Side-chain changes in a minibinder against a Methylobacterium adenylate cyclase

The surface covered by the binder, on an adenylate cyclase from Methylobacterium, consisted of several β-strands, their adjoining loops and one face of a helix. The binder, a chain of 63 residues, had a short strand followed by three helices.

Target sequence, possibly a single domain of the enzyme: MAVEIERKFIANPSVLALCRAGTPLVQGYLFTDAANTIRIRRAGERALITWKSPRRGASRDEIEFAIAPEDGAALLATVPPDRRLEKTRYRVAHAGAMWDVDVFGGELAGLILAEIELEREDQPVVLPPWVEREVTDDARYRNSRLAAGPRPERQAA

Starting binder sequence: MRRRDLEASEAARRAFSSGDLSPPDALDRYLEELEREHPEESELLRALRGAVRAWRRQLERAS

Co-folded model of the target and the binder:
């Protein structure tokens, strides 16, 4: 069983100077309830379906697989705007670690989130200078909540 | 997390081609065909079909 441990942060626009060769992502949340998420995502030329299982304590299982791009497009077309989002994902190195930096577009333009996957919950993390504030446990910054809008109050200096 | 690349037959791809099925019914039909074509992934696909049934129930309550 794979357990994902991840921390999420608001990033300052200065990180954009380090962003190269990003992957455009368009996502639609087909179904979300307290226990389930079904997401369709276009990642560059690929279409991916993701299911997240019911939560057991702090963890949940995740299953992801690729489908034909035209089928993914058909699924995305069924999703209303308040359950869609778009972003470009970049990988940015810092102090020997790789960060996922998501630059949001559309109604969320101006939002930049950074994520780092950890091997342990207590793993020390050297925060880059472009990290502003941790939002790991802030439900407003879950992607399904961001898709629903309005954008959470941001304001980094 | 494990990722798979599953190829769909022409029959599976037709699940989304019309307005005859609701989105969860179209996805369920697609997953049924995908399970037939990839029996080695049946546990994964059945789990996802379970979530699709929850989706269908939510839409029925909302209508």

At the outset, the binder's strand paired with the target's backbone at E64 and A66, and its helices lay over target residues including F31, W51, I63, F65 and L75. All structures and binding outcomes described here were computed, and none was measured. Each step changed the incumbent, the best binder so far, and was judged against it.

Step 1. The binder was changed from R to Q at position 3 and L to I at 48. R3 had grazed target E64, while L48 had packed against target I38, W51 and F65. Predicted binding held roughly steady, and the incumbent stayed. Q3 remained peripheral and I48 exchanged target I38 for I63, apparently one hydrophobic contact serving as well as another.

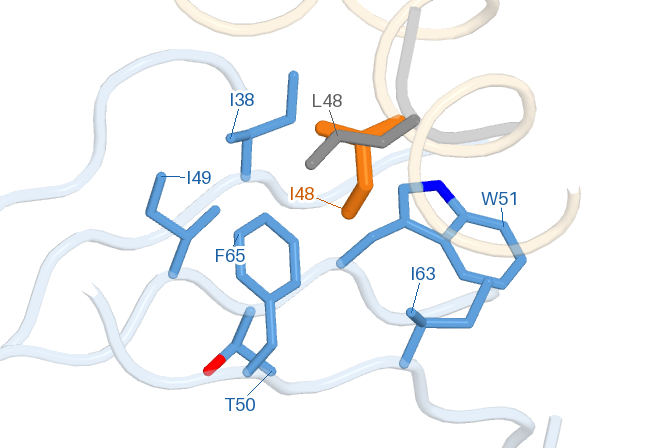
L to I at position 48 near target W51, I63 and F65, with the old side chain gray, the new orange and target residues blue, as in all close-ups. Each close-up shows one of several predicted models, with close polar atoms joined by dashes; the description keeps to bonds found in a majority of the models.

Step 2. The changes were L to S at position 27, which had brushed target I49, and L to K at 44, which had rested on target I63. Together they probably impaired binding severely, and were discarded. No reliable pose emerged. Placing polar groups against hydrophobic surface was a plausible cause, though neither change was isolated.

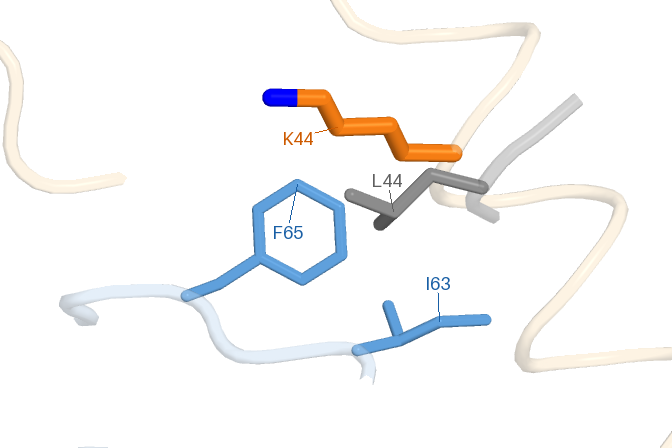
L to K at position 44, with target I63 and F65.

Step 3. A to E at position 47 accompanied L to M at 48, both in the third helix. Both old residues had touched target W51, and L48 also I38 and F65. The pair was a predicted upgrade and became the incumbent. E47 kept its contact and added a salt bridge to target R56, while M48 lay against target W51, I63 and F65. Binder S17 also gained a hydrogen bond to target D71. Charge pairing, the fit of flexible methionine, or both could have contributed.

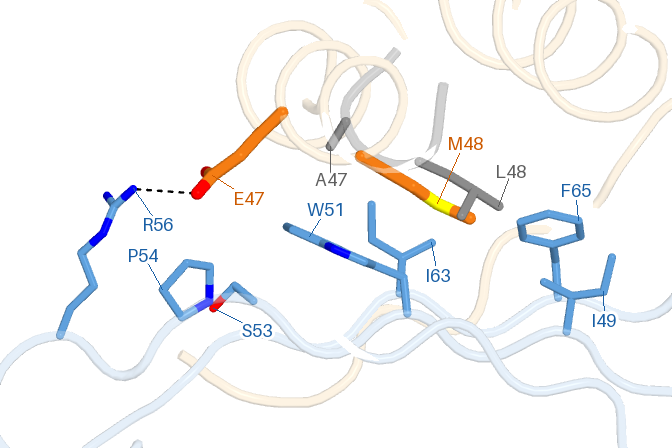
A to E at position 47 and L to M at 48, with target W51, R56, I63 and F65.

Step 4. This step combined L to Y at position 31, L to W at 45 and E to D at 47. The old residues had contacted target F65, I63, and W51 with R56, respectively. The computed consequence was much poorer binding, and the variant was dropped. Both aromatics kept their partners, but the shorter D47 lost the salt bridge and binder M48 left target F65. The larger rings may have crowded the interface.

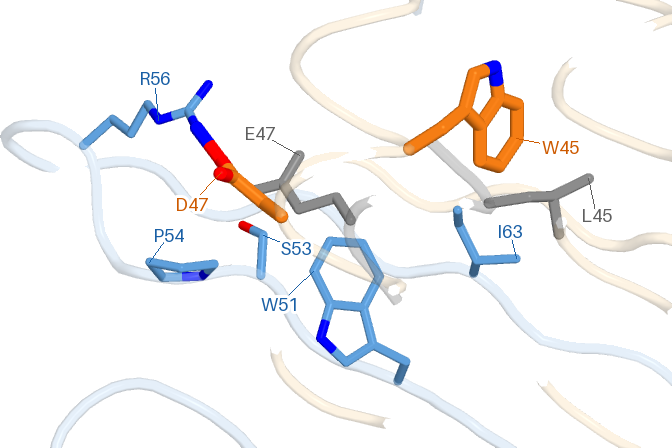
L to W at position 45 and E to D at 47, with target W51, R56 and I63.

Step 5. The changes were S to R at position 17, L to P at 44 and E to G at 47. S17 had hydrogen-bonded to target D71, L44 had touched target W51, D61 and I63, and E47 had bridged to target R56. Modelled binding stayed about level, so the incumbent remained. R17 formed salt bridges with target E70 and D71, P44 retained only target I63, and G47 scarcely reached target W51. Either the bridge to R56 was dispensable or the new ones offset its loss.

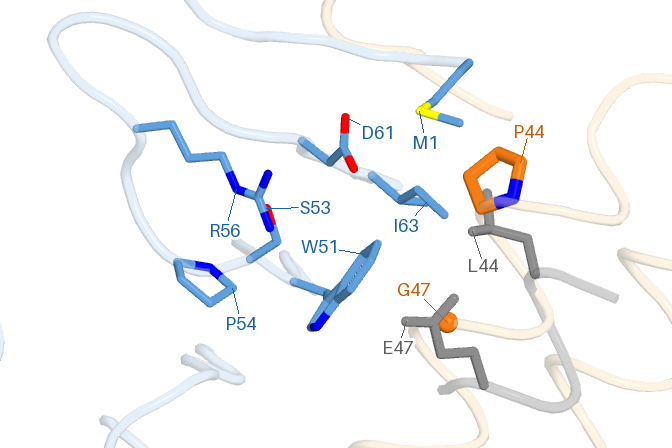
L to P at position 44 and E to G at 47, with target W51, R56, D61 and I63.

Step 6. D to A at position 5 came with V to S at 52 and A to P at 54. D5 had sat near the like-charged target E64, V52 had skimmed target I38, and A54 had met target F31. The set likely weakened binding and was not kept. The like-charge pairing disappeared and the other two contacts persisted, but binder F16 and S17 lost their hold on the target helix. Proline may have distorted the third helix and shifted the pose.

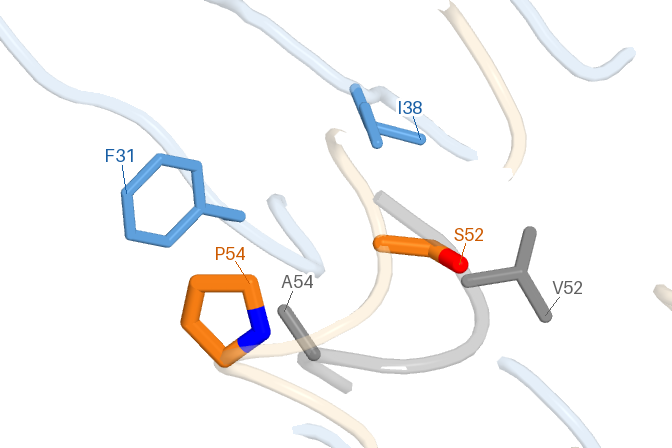
V to S at position 52 and A to P at 54 near target I38 and F31, with the old binder superposed on the new pose.

Step 7. The binder received L to F at position 27, E to D at 47 and A to I at 54, where it had touched target F65, W51 with R56, and F31, respectively. This amounted to a large predicted downgrade and was rejected. F27 packed against target I49 instead, D47 again lacked the salt bridge, and I54 stayed on target F31. Contacts also vanished at binder R4, Y30 and M48, suggesting that added bulk had unsettled the fit.

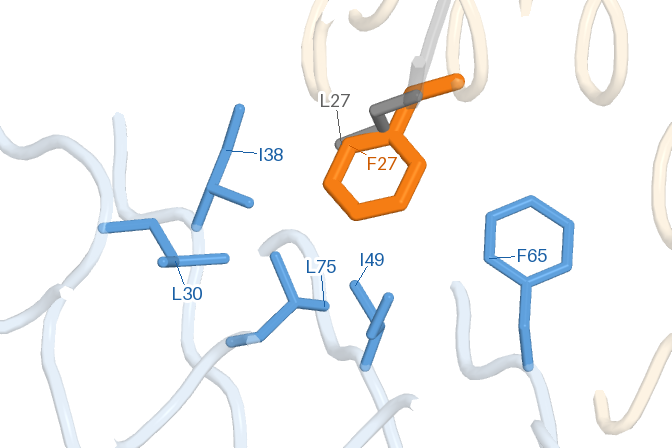
L to F at position 27, with target I49 and F65.

Step 8. The changes were A to P at position 8, P to Y at 23 and Y to M at 30. A8 had lacked a steady partner, and P23 had touched target L75. Y30 had covered target F65 and I67 and hydrogen-bonded to the backbone of target A66. The calculation indicated better binding, and this variant became the incumbent. P8 reached target F65, Y23 spanned target L75 and T78, and M30 kept the packing without the hydrogen bond. Broader nonpolar coverage may have explained the gain, which could not be assigned to one change.

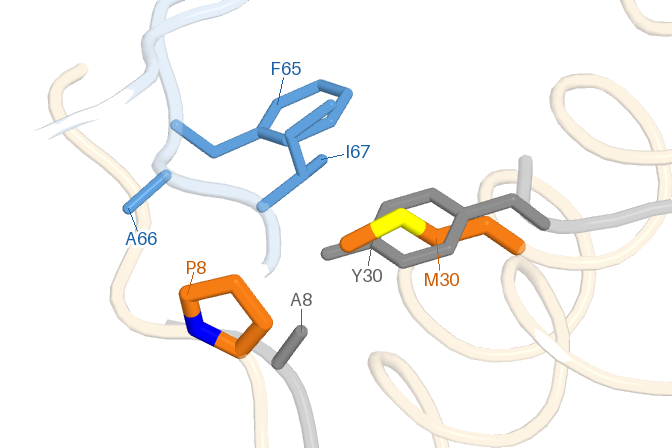
A to P at position 8 and Y to M at 30, with target F65, A66 and I67.

Step 9. A to V at position 51, beside target N36, was paired with V to I at 52, at the fringe of target I38. Predicted binding hardly moved, and the incumbent stood. V51 additionally reached target F31 and I38, while I52 stayed marginal. There seemed to be room for modest growth here, but little reward.

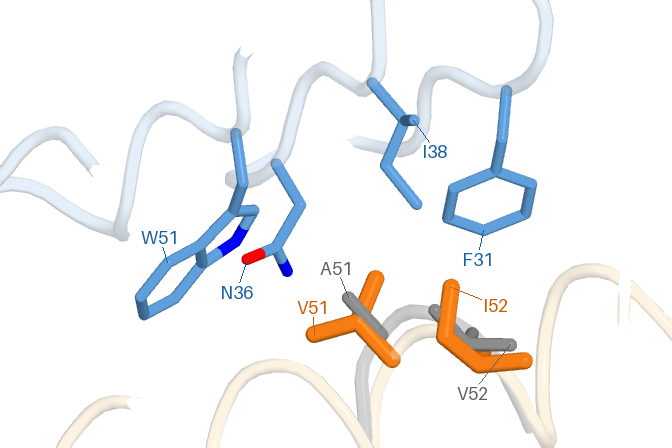
A to V at position 51 and V to I at 52, with target F31, N36 and I38.

Step 10. L to I at position 27 accompanied W to E at 55. L27 had packed against target I49 and F65, and W55 against target L30 and F31, with a hydrogen bond to the L30 backbone. The pair probably harmed binding greatly and was abandoned. I27 retained only target I49, and E55 only target F31. A carboxylate can replace neither the indole's broad surface nor its hydrogen-bond donor, although the loss at position 27 may also have mattered.

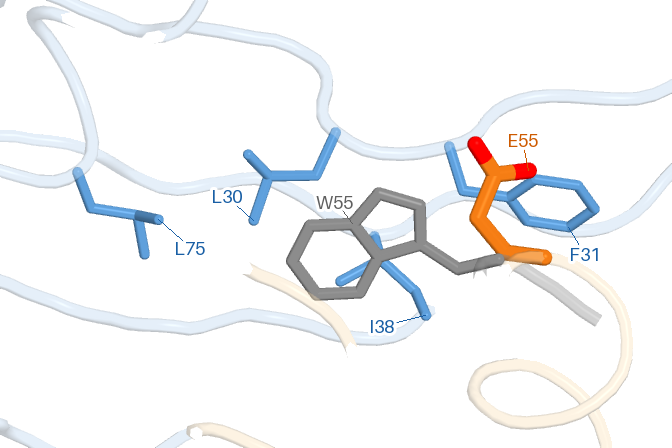
W to E at position 55, with target L30 and F31.

Step 11. The changes were R to K at position 2 and L to E at 31. R2 had touched target A2 and paired with the backbone of target E62, while L31 had rested on target F65. They represented a steep predicted downgrade and were not retained. K2 made only glancing contacts, and E31 had no steady partner. A charge beside the phenyl ring was the likelier fault, since burying a carboxylate is costly.

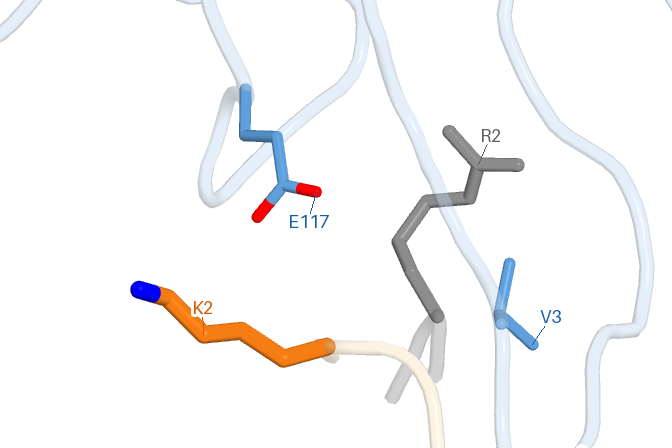
R to K at position 2 near target V3 and E117, with the old binder superposed on the new pose.

Step 12. R to K at position 2, the neighbor of target A2 and E62, recurred with L to I at 44, which had touched target W51, D61 and I63. The computed result was essentially unchanged binding, leaving the incumbent in place. I44 preserved all its partners and K2 grazed target A2. The binder's strand lost bonds to target E64, while binder R13 and Y23 gained hydrogen bonds elsewhere. This tolerance of lysine pointed to position 31 as the main problem in step 11.

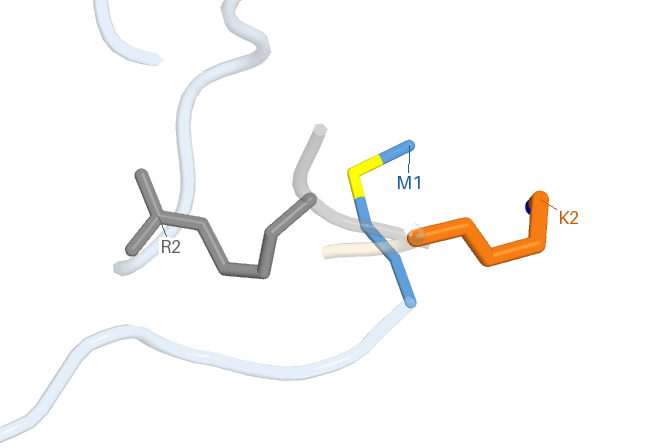
R to K at position 2 near target M1, with the old binder superposed on the new pose.

Step 13. R to E at position 2 was combined with V to F at 52. R2 had contacted target A2 and E62, and V52 had only brushed target I38. Modelled binding deteriorated sharply, and neither change was kept. E2 made backbone bonds to target R60 and E62 but sat near the like-charged target D61, while F52 pressed on target I38. Repulsion or crowding could have been responsible.

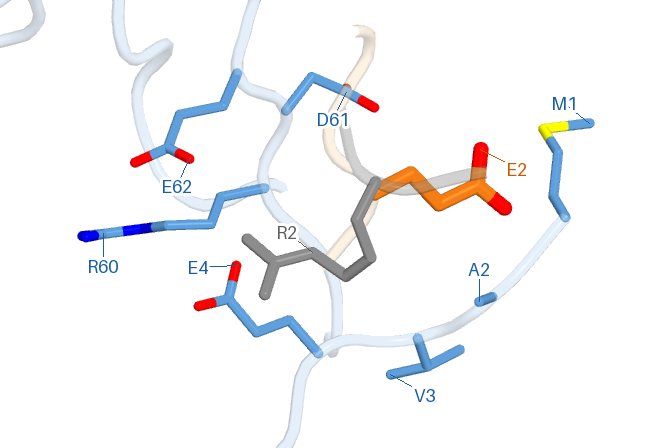
R to E at position 2, with target M1, R60, D61 and E62.

Step 14. The changes were L to A at position 6, M to Q at 30 and Q to N at 58. L6 had touched target I63 and paired with the E64 backbone, M30 had covered target F65 and I67, and Q58 had met target F31. Binding probably suffered heavily, and the incumbent was retained. A6 shifted to target F65, Q30 lost steady contact, and N58 kept its partner. Backbone bonds to target E62 also disappeared, so reduced hydrophobic packing may have loosened the strand.

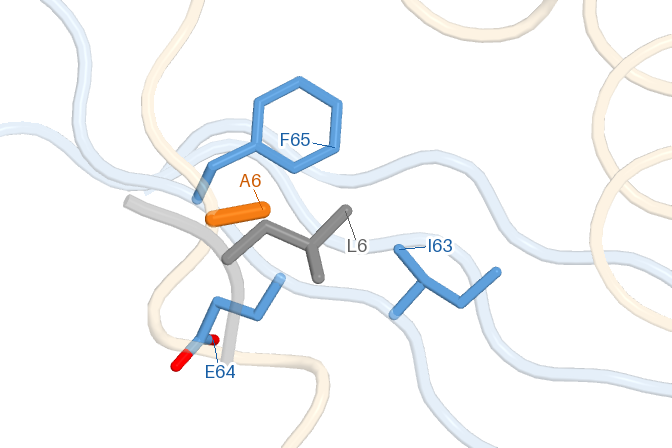
L to A at position 6, with target I63, E64 and F65.

Step 15. The binder received R to V at position 3, P to R at 8 and L to D at 31. R3 had touched target E62 and formed a salt bridge with target E64, while P8 and L31 had flanked target F65. The combination was a major predicted downgrade and was discarded. It could not be placed reliably on the target. Charges at two positions facing F65 offered one explanation, and removal of the salt bridge another.

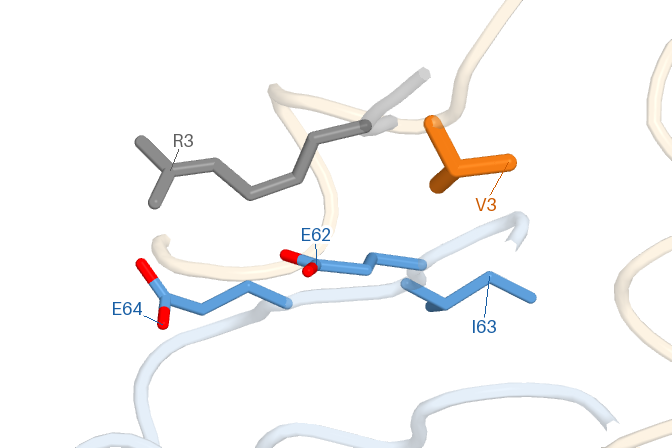
R to V at position 3 near target E62 and E64, with the variant superposed on the earlier design's pose.

Step 16. S to Y at position 17 came with L to I at 34 and A to F at 51, whose partners had been target D71, F65 and N36, respectively. The calculation gave far weaker binding, and the set was rejected. Y17 had no steady contact, I34 and F51 kept theirs, and binder W55 lost its hydrogen bond. Phenylalanine may have exceeded the space that had accommodated valine at position 51.

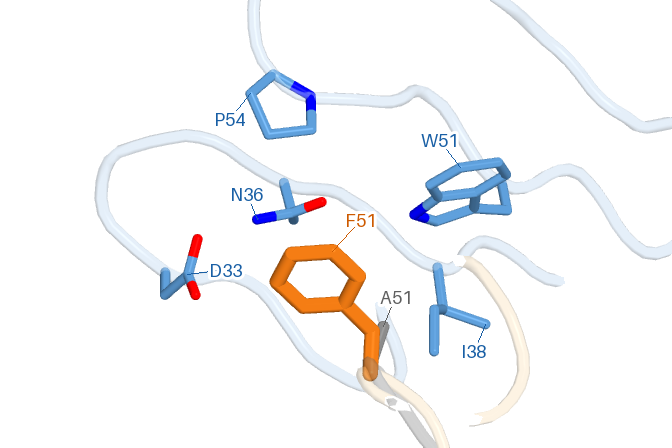
A to F at position 51, with target N36, I38 and W51.

Step 17. L to P at position 31, against target F65, was paired with L to M at 45, against target I63. Predicted binding fell steeply, and the incumbent stayed. M45 kept its partner, but P31 lost contact, and binder Y23 and M30 each lost a partner. Proline plausibly disrupted the second helix while also removing leucine's packing.

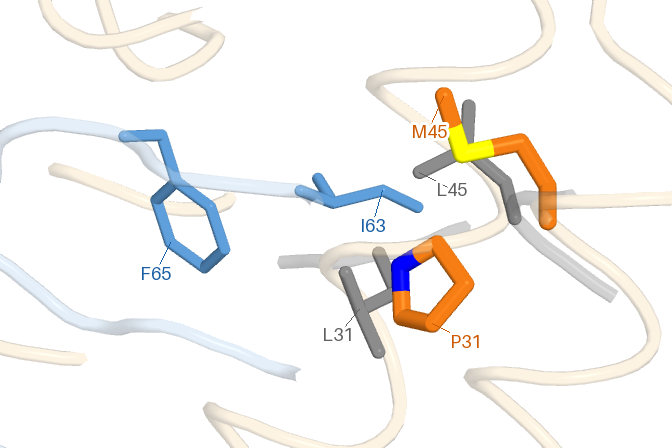
L to P at position 31 and L to M at 45, with target I63 and F65.

The best design overall was that of step 8, which also carried the changes from step 3. Its interface was modelled with confidence, and it was predicted to bind far better than the starting design.

Final binder sequence: MRRRDLEPSEAARRAFSSGDLSYPDALDRMLEELEREHPEESELLREMRGAVRAWRRQLERAS

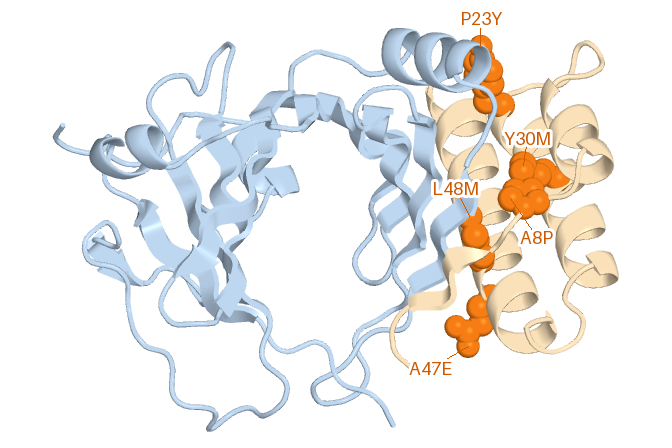
The final complex, with the target pale blue, the binder pale orange and side chains that differ from the start as orange spheres.

Taken together, the predictions favored nonpolar cover over the target's strands. Binder P8, L27, M30, L31, L34 and M48 surrounded target F65, while L44, L45 and M48 covered target I63. Binder F16 and Y23 lay on the target helix around L75, and W55 supplied a broad ring and a hydrogen-bond donor at target L30 and F31. At the margins, binder residues 2 to 6 paired with the target backbone, with arginines facing its acidic side chains. Glutamate at position 47 reached target R56, although that bridge was not shown to be essential.

The predictions particularly favored keeping leucine at binder positions 27 and 31, since every variant replacing either fared much worse, albeit always alongside other changes. Position 44 was more forgiving, accepting isoleucine or proline. The features to avoid, on the same combined evidence, were polar or charged side chains facing target F65, an acid at binder position 2 or 55, aromatic bulk at 45, 51 or 52, and proline at 31 or 54.